Mutating a nanobody against a siderophore-interacting protein

The target was the siderophore-interacting protein C-terminal domain-containing protein from Actinomycetes.

Target sequence: MDTSLETRGTRAERRAARQRSHHLVTADEHSLTELEVFLTTLPLCASGRIFIEVPEVADIGVIDAPGRMTVTWLAREQRSGAPGSGRACAPGQALARATCAWADEMMCDDEIETHVTLLGSYLGTADIIDHLTSALEISPALIHAPERFGLLPADR

Starting nanobody, numbered sequentially along the chain: QVQLQESGGGLVQPGGSLRLSCAASGFIVVDSSMSWVRQAPGEGREWVSSIQPTGGTTYYADSVKGRFTIARDNVKNTLYLLMDSLKSDDTAVYYCARMDDVTNRLSWGQGTQVTVSS

Modelled complex:
């Protein structure tokens, strides 16, 4: 059956489904509703990482995410700013650091296609995009950010 | 060489208006995604507004929507931020930013100070 390559469960179809279900997602206290809406679009078998930056430990909450996705909360009050500055972490800084560190470790394998959805602050999002595209050479087509920021071409 | 130079900041009373300018060289403003970003004392930088190259679609942060207008002038190669109904919360250094969609890196100006105080 030549169409066996097109039947349910072919190797190519299973690979494509796995690729679509692997995600790196970022958000902050200003985008939690947007995050929740996005997560409802994911299949139950979706895997990957969600980083959420909030001002304080008291702002850490619960997000209903697919069970194979790990949710990591980052409280700004627990983070230092620029090295040696003595200042608290600026909005977006902890998110960018954690996200880029995860990507360096987990997105080095070209065989796994990770879809990236960036719902954090403008500057943090710009920093992440720069790192993913220049350091890790991730295709901008796999990266989504709010159109309102103008950080990626429209219709991607 | 890309250069961005902000100007037009100053001291203004609450309810007042200002027009910020960002003179650009080394690229064409109308062909670029351009943004205004501000940094209040002791805080991180906050996105204010963007204008897209195609169609000139504009976007605003909720905190400024209806009060601020982003605009550009192709002849002068200049980005503007028209600020009305200013509040004390608008006190910040305002930067213009350009996203290079080939390198995916931001370019910044040095900023202009806006102070809203009675």
């Amino acid at each position: 059956m030549d169409t066996s390559l097109e039947t349910r469960g072919t190797r190519a179809e299973r690979r494509a489904a796995r690729q679509r279900s692997h995600h790196l997602v970022t958000a902050d206290e200003h985008s939690l509703t947007e995050l929740e809406v996005f997560l409802t679009t994911l299949p139950l078998c979706a895997s990957g990482r969600i980083f959420i930056e909030v001002p304080e430990v008291a702002d850490i909450g619960v997000i209903d995410a697919p069970g194979r996705m790990t949710v990591t909360w980052l409280a700004r009050e627990q983070r230092s700013g620029a090295p040696g500055s003595g200042r608290a972490c600026a909005p977006g800084q902890a998110l960018a650091r954690a996200t880029c560190a995860w990507a360096d470790e987990m997105m080095c394998d070209d065989e796994i296609e990770t879809h990236v959805t960036l719902l954090g602050s403008y500057l943090g999002t710009a920093d992440i995009i720069d790192h993913l595209t220049s350091a890790l050479e991730i295709s901008p087509a796999l990266i989504h950010a709010p159109e309102r920021f103008g950080l990626l071409p429209a219709d991607r | 060489q890309v250069q961005l130079q902000e100007s037009g900041g100053g001291l203004v009373q609450p309810g007042g208006s200002l027009r910020l300018s960002c003179a650009a060289s080394g690229f064409i403003v109308v062909d670029s995604s351009m943004s205004w970003v501000r940094q209040a004392p002791g805080e991180g930088r906050e996105w204010v507004s963007s204008i897209q190259p195609t169609g000139g679609t504009t976007y605003y942060a909720d905190s400024v929507k209806g009060r601020f207008t982003i605009a550009r002038d192709n002849v002068k190669n200049t980005l503007y931020l028209l600020m009305d109904s200013l509040k004390s919360d608008d006190t910040a250094v305002y930067y213009c930013a350009r996203m290079d969609d080939v390198t995916n890196r931001l370019s910044w100006g040095q900023g202009t100070q806006v102070t809203v105080s009675s």

All structures and outcomes here were computed, so each verdict reflects a prediction rather than a measurement.

The first round made M99Q in CDR3 of the starting template, where Met99 rested against the target's Leu151. Introduced into this binder, M99Q was a predicted setback for binding. Gln99 kept that contact and added hydrogen bonds to the target backbone at Leu151 and Leu152. Those bonds probably did not repay the cost of stripping water from a polar amide beside leucines.

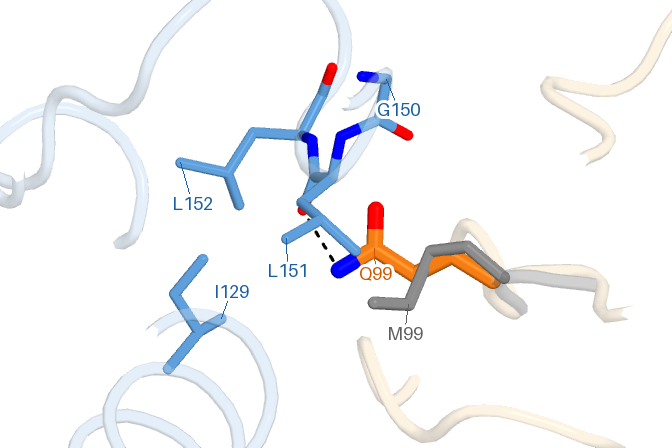
M99Q, with the old side chain in gray, the new one in orange, and target residues Ile129, Gly150, Leu151 and Leu152 in blue. In every panel, a dashed line is a polar contact in that particular model; only those that persist from model to model count as bonds in the text.

Round two tried S33N in CDR1. Ser33 touched the target's Gly150 and hydrogen-bonded to its backbone. Under S33N, the modelled interface became neither stronger nor weaker, so the template kept serine. Asn33 still touched Gly150 but lost the bond, while the binder's Gln52 moved its own bond from the backbone of target Glu147 to the side chain. These small shifts may have balanced out.

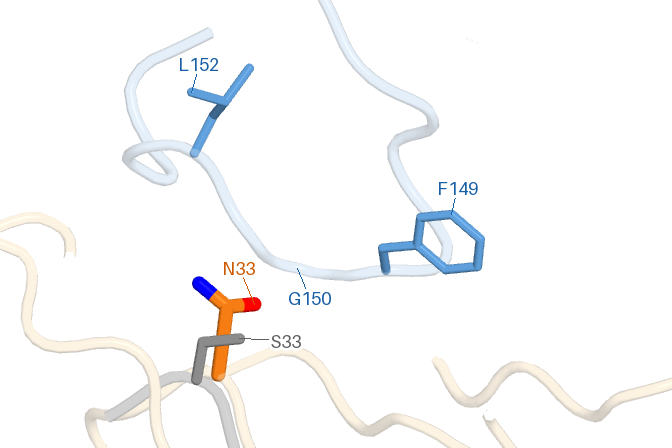
S33N beside target Phe149, Gly150 and Leu152.

Next came S50D in CDR2, where Ser50 hydrogen-bonded to the backbone of target Arg148. I'd call S50D a heavy loser for predicted binding. The variant could not be placed reliably on the target, leaving no new contacts to interpret. A carboxylate is costly to bury and cannot donate a hydrogen bond as a hydroxyl can, which may have been the trouble.

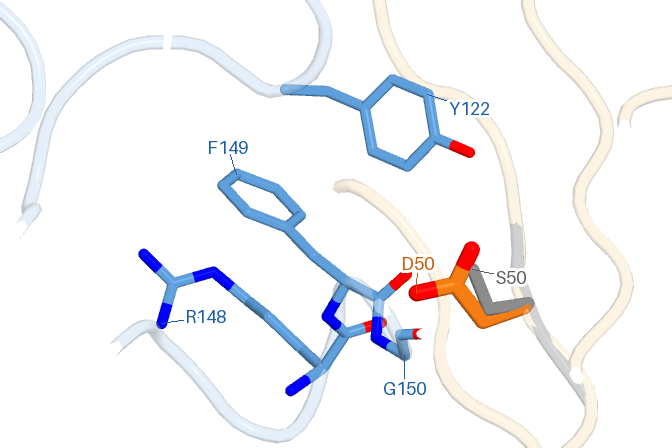
S50D laid onto the earlier design's pose, with target Tyr122, Arg148, Phe149 and Gly150.

Round four made S35W in CDR1, replacing a serine that lay against Tyr122 on a target helix. In this binder, the mutation was a large setback for computed binding. No trustworthy binding arrangement emerged, and my guess is that the bulky indole had no room beside the tyrosine.

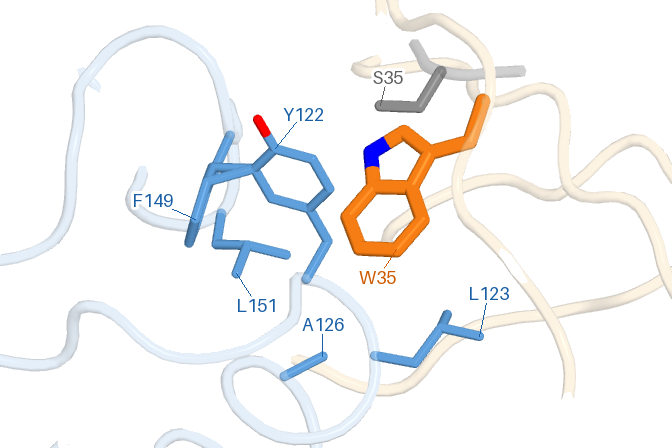
S35W among target Tyr122, Leu123, Ala126, Phe149 and Leu151.

Round five tried S50T, again changing the serine that bonded to the backbone of target Arg148. Under S50T, the predicted interface became stronger, and this variant became the template. Thr50 preserved the bond and also nestled against the target's Arg148 and Phe149. Threonine keeps a hydroxyl and adds a methyl group, which plausibly filled a small gap without disturbing the polar contact.

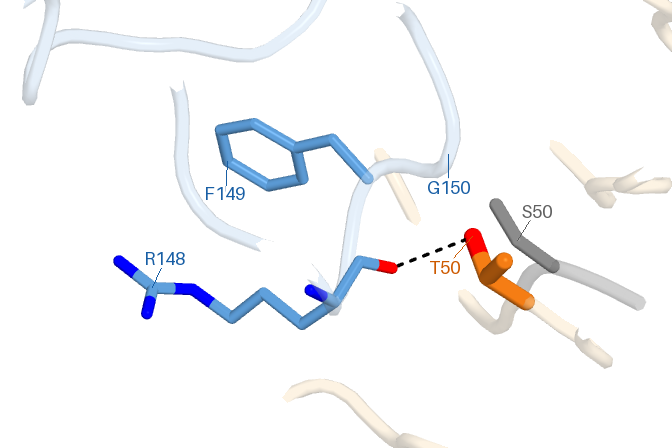
S50T beside target Arg148, Phe149 and Gly150.

Round six made S35I. In the new template, Ser35 touched target Tyr122 and also hydrogen-bonded to the backbone of target Phe149. I'd call S35I a loser for predicted binding, by a wide margin. The modelled complex was too uncertain to read. Isoleucine has no hydroxyl, and its branched side chain probably crowded the site.

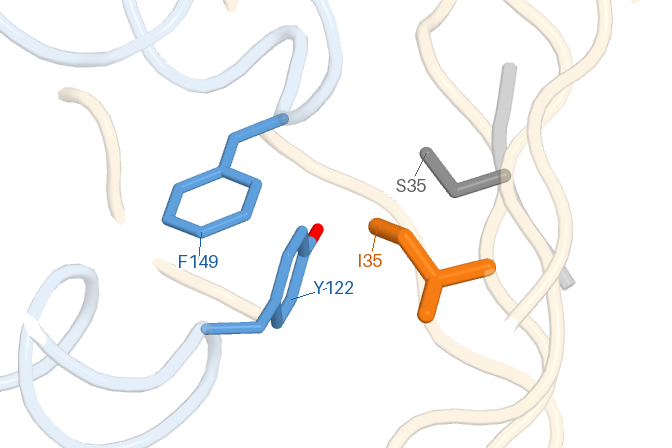
S35I with target Tyr122 and Phe149.

Round seven tried T50M, replacing the threonine that touched target Arg148 and Phe149 and bonded to the Arg148 backbone. Introduced into the template, T50M was a setback for modelled binding. Met50 reached across target Arg148, Phe149 and Gly150 but made no hydrogen bond. The binder's Gln52 and Tyr59 gained bonds to target Glu147, although Gln52 lost its backbone bond there and Ser35 of the binder lost contact with target Tyr122. The wider reach apparently could not offset the missing hydroxyl and disturbed neighbors.

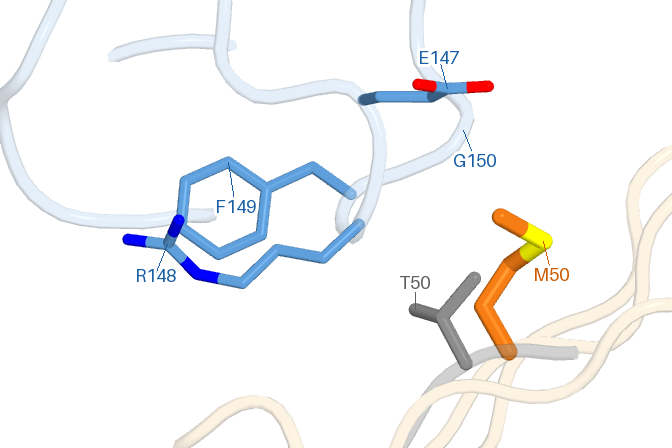
T50M alongside target Glu147, Arg148, Phe149 and Gly150.

In round eight, S35D replaced the serine that met target Tyr122 and the backbone of target Phe149. Under this mutation, the computed interface became much weaker. The binder had no dependable placement. Aspartate is only modestly larger than serine, so burying a charge beside aromatic rings may have added to any crowding.

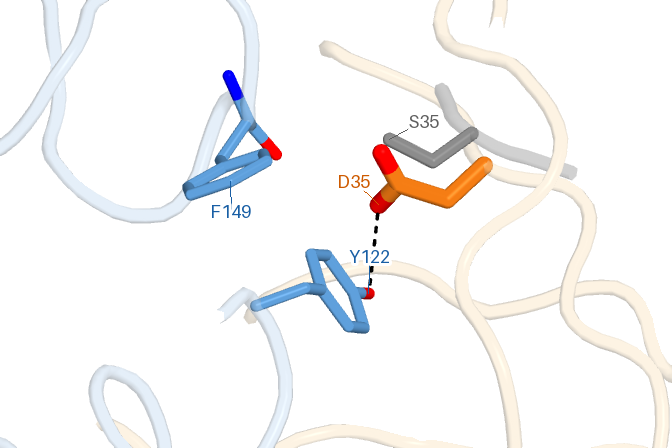
S35D with target Tyr122 and Phe149.

Round nine made S35F at the same serine next to target Tyr122 and Phe149. I'd call it a major loser for predicted binding. Again there was no convincing complex. Aromatic neighbors can favor another ring, but only if there is space. Every replacement tried here was larger than serine and fared badly whatever its chemistry, which suggested a tight size limit.

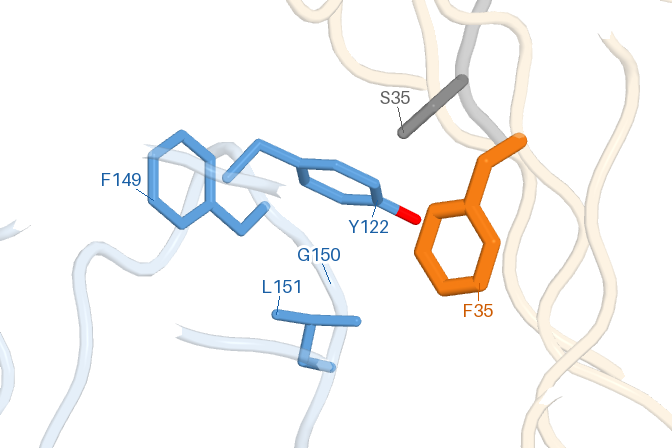
S35F among target Tyr122, Phe149, Gly150 and Leu151.

Round ten tried Q52L in CDR2, where Gln52 hydrogen-bonded to the backbone of target Glu147. Introduced alongside Thr50, Q52L was a predicted improvement for binding and joined the template. Leu52 gave up the bond and leaned against Glu147, while the binder's Tyr59 gained a hydrogen bond to that glutamate. Even a charged residue has nonpolar carbons, and leucine may have covered them while tyrosine served the polar end.

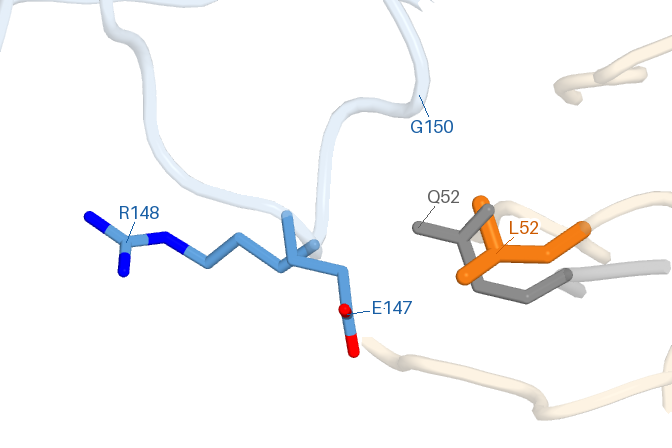
Q52L beside target Glu147, Arg148 and Gly150.

Round eleven made T50Q. At this point Thr50 bonded to the backbone of target Arg148 and touched target Phe149. Under T50Q, the modelled interface became far weaker. Gln50 kept only the Phe149 contact, and the binder's Leu52 and Tyr59 stopped resting against target Glu147. A new salt bridge from binder Asp101 to target Arg156 did not compensate. The longer side chain probably pushed CDR2 out of position.

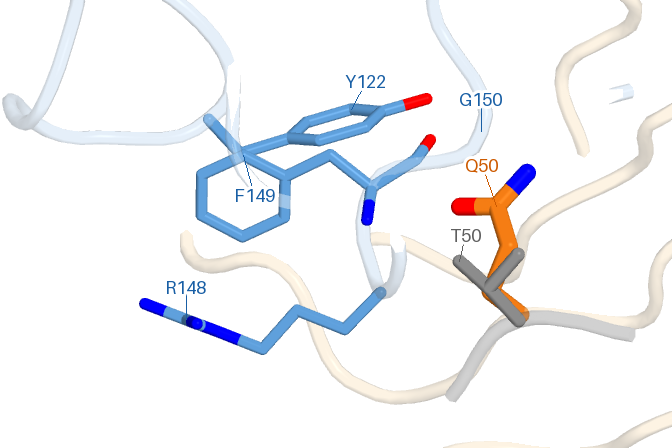
T50Q with target Tyr122, Arg148, Phe149 and Gly150.

Round twelve tried L52H, changing the leucine that lay against target Glu147. I'd call L52H a loser for computed binding. His52 touched the target's Glu147 and Asp155 and hydrogen-bonded to both backbones, while binder Ser33 lost its close fit against target Gly150. The contacts alone did not explain the drop, though a polar ring may cost more to bury than leucine.

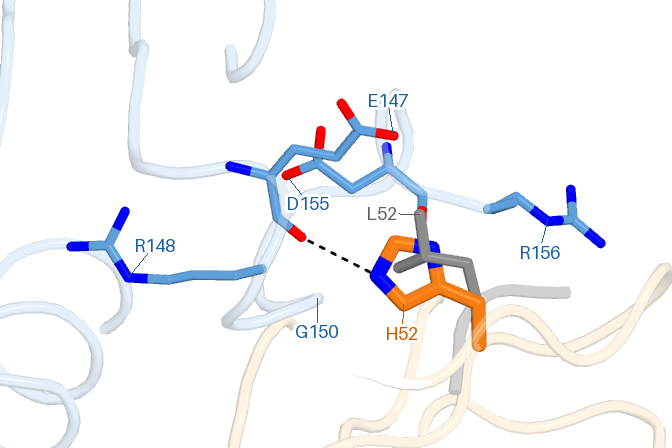
L52H near target Glu147, Arg148, Gly150, Asp155 and Arg156.

Round thirteen made L106M in CDR3, where Leu106 sat among the target's Tyr122, Ala126 and Leu151. In this binder, L106M was a predicted setback. Met106 held on to Tyr122 and Ala126 but lost Leu151. Elsewhere, binder Asp101 met target Pro153 and binder Asn104 met target Ile129. Leucine's forked tip likely bridged the target's helix and loop better than flexible, unbranched methionine.

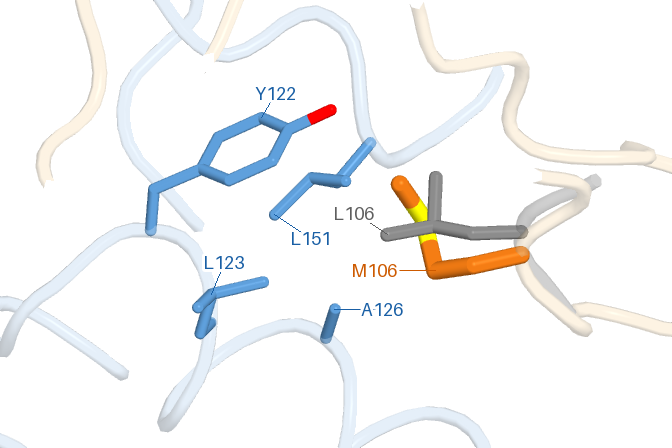
L106M among target Tyr122, Leu123, Ala126 and Leu151.

Round fourteen tried L106V on the same leucine between target Tyr122, Ala126 and Leu151. Under L106V, the computed interface became weaker. Val106 only grazed those residues, although binder Trp108 picked up a contact with Tyr122. Valine is a carbon shorter and probably left the pocket underfilled.

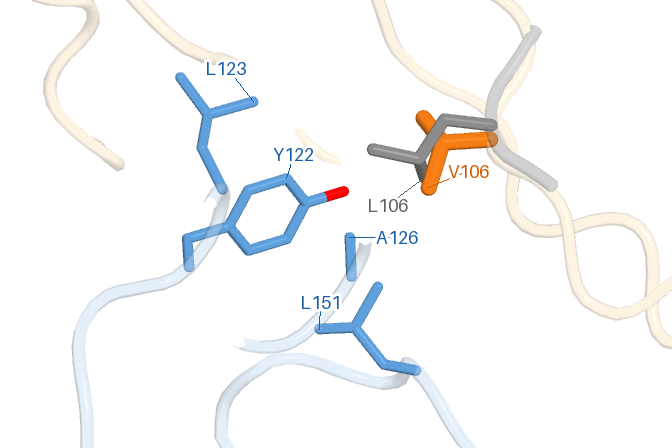
L106V among target Tyr122, Leu123, Ala126 and Leu151.

Round fifteen made N104L in CDR3, where Asn104 touched and hydrogen-bonded to target Thr133. I'd call N104L a winner for predicted binding, and it was carried forward with Thr50 and Leu52. Leu104 left Thr133 for the target's Ile129, Pro140 and Pro153, and binder Met99 gained a contact with target Leu152. Covering that nonpolar patch was plausibly worth more than a hydrogen bond that water could also supply.

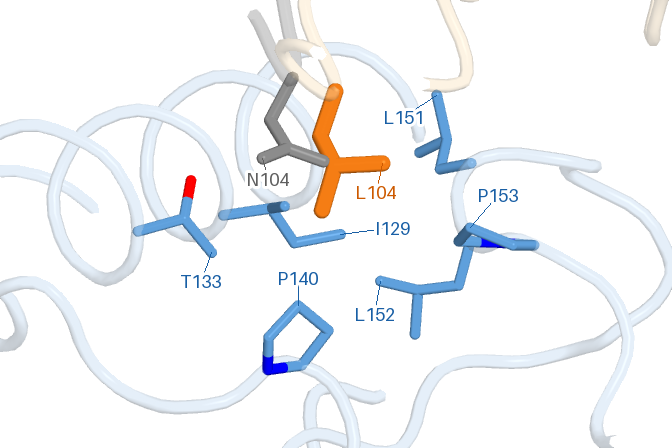
N104L with target Ile129, Thr133, Pro140 and Pro153.

Round sixteen applied S33N to the updated template, in which Ser33 still touched target Gly150 and bonded to its backbone. Introduced here, S33N was a neutral change for predicted binding and was not kept. Asn33 stayed against Gly150 and bonded to the target backbone at both Gly150 and Leu152. The binder's Thr50 and Met99 added contacts with target Arg148 and Pro153, respectively. It was unclear why the extra contacts brought no benefit.

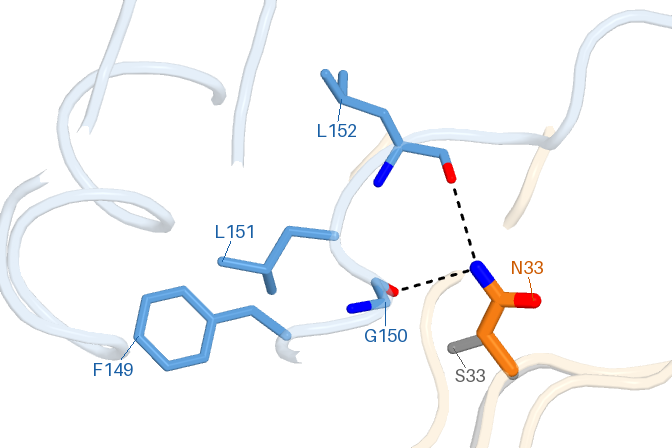
S33N beside target Phe149, Gly150, Leu151 and Leu152.

Round seventeen tried M99F, with Met99 now touching target Leu151 and Leu152. Under M99F, the modelled interface was about as strong as before, so methionine stayed. Phe99 met the same leucines, while binder Leu104 lost contact with target Ile129. The ring seemed to do much the same hydrophobic job as methionine.

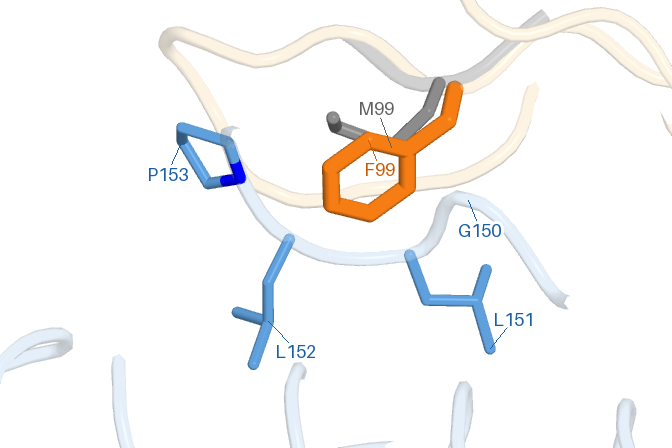
M99F alongside target Gly150, Leu151, Leu152 and Pro153.

Round eighteen made R105I in CDR3, where Arg105 lay against target Asp130 and formed a salt bridge with it. I'd call R105I a severe loser for predicted binding. The variant's position on the target could not be established. Isoleucine has neither arginine's charge nor its reach, so the mutation likely removed an important anchor.

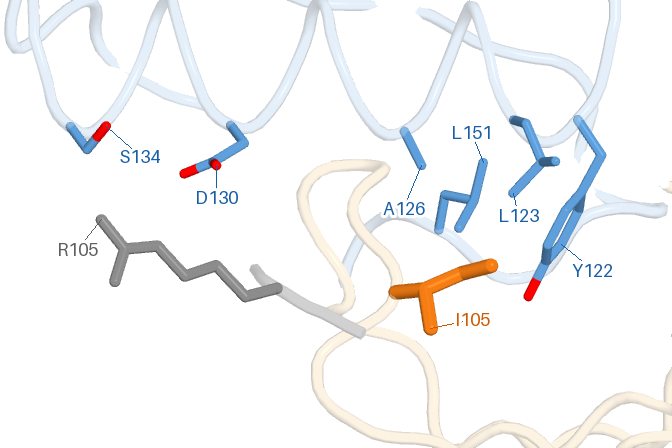
R105I laid onto the earlier design's pose, with target residues including Ala126, Asp130 and Ser134.

The best design overall was the template from round fifteen, carrying S50T, Q52L and N104L. Its predicted binding was far better than that of the starting nanobody, and its interface was modelled with confidence.

Final sequence: QVQLQESGGGLVQPGGSLRLSCAASGFIVVDSSMSWVRQAPGEGREWVSTILPTGGTTYYADSVKGRFTIARDNVKNTLYLLMDSLKSDDTAVYYCARMDDVTLRLSWGQGTQVTVSS

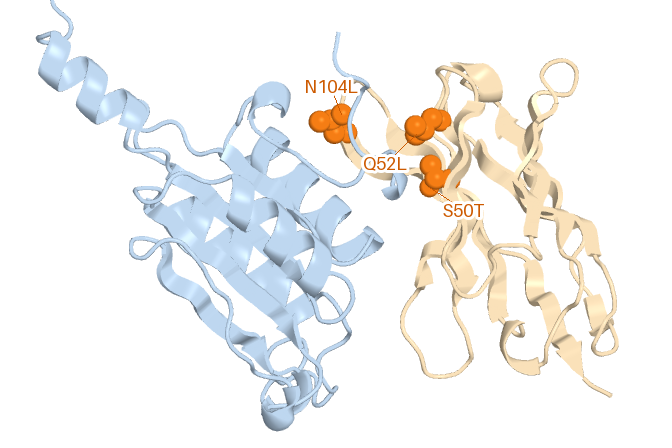
The whole final complex, with the target in pale blue, the binder in pale orange and the side chains changed by S50T, Q52L and N104L as orange spheres.

Along the target's stretch from Glu147 to Gly150, the predictions favored compact hydroxyl side chains that bond to the backbone, with nonpolar contact around them. That meant threonine at binder position 50, supported by the binder's Leu52 and Tyr59 against target Glu147. Binder position 33 accepted serine or asparagine, while position 35, next to target Tyr122, tolerated none of the replacements tried for serine.

In CDR3, the predictions favored leucine at 104 for the target's Ile129, Pro140 and Pro153, arginine at 105 for its Asp130, and leucine at 106 for its Tyr122, Ala126 and Leu151. Either methionine or phenylalanine suited binder position 99. The framework residues Val37, Arg45, Trp47 and Trp108 also covered the target around Tyr122 and Leu123, but were never varied.

The changes to avoid in the binder, by these predictions, were bulk or charge at 35, acidic or long side chains at 50, polar substitutes at 52, 99 and 104, a shorter or unbranched residue at 106, and loss of the arginine at 105. Extra hydrogen bonds alone were a poor guide to predicted binding, and each gain came with a nonpolar group that appeared to fit its site.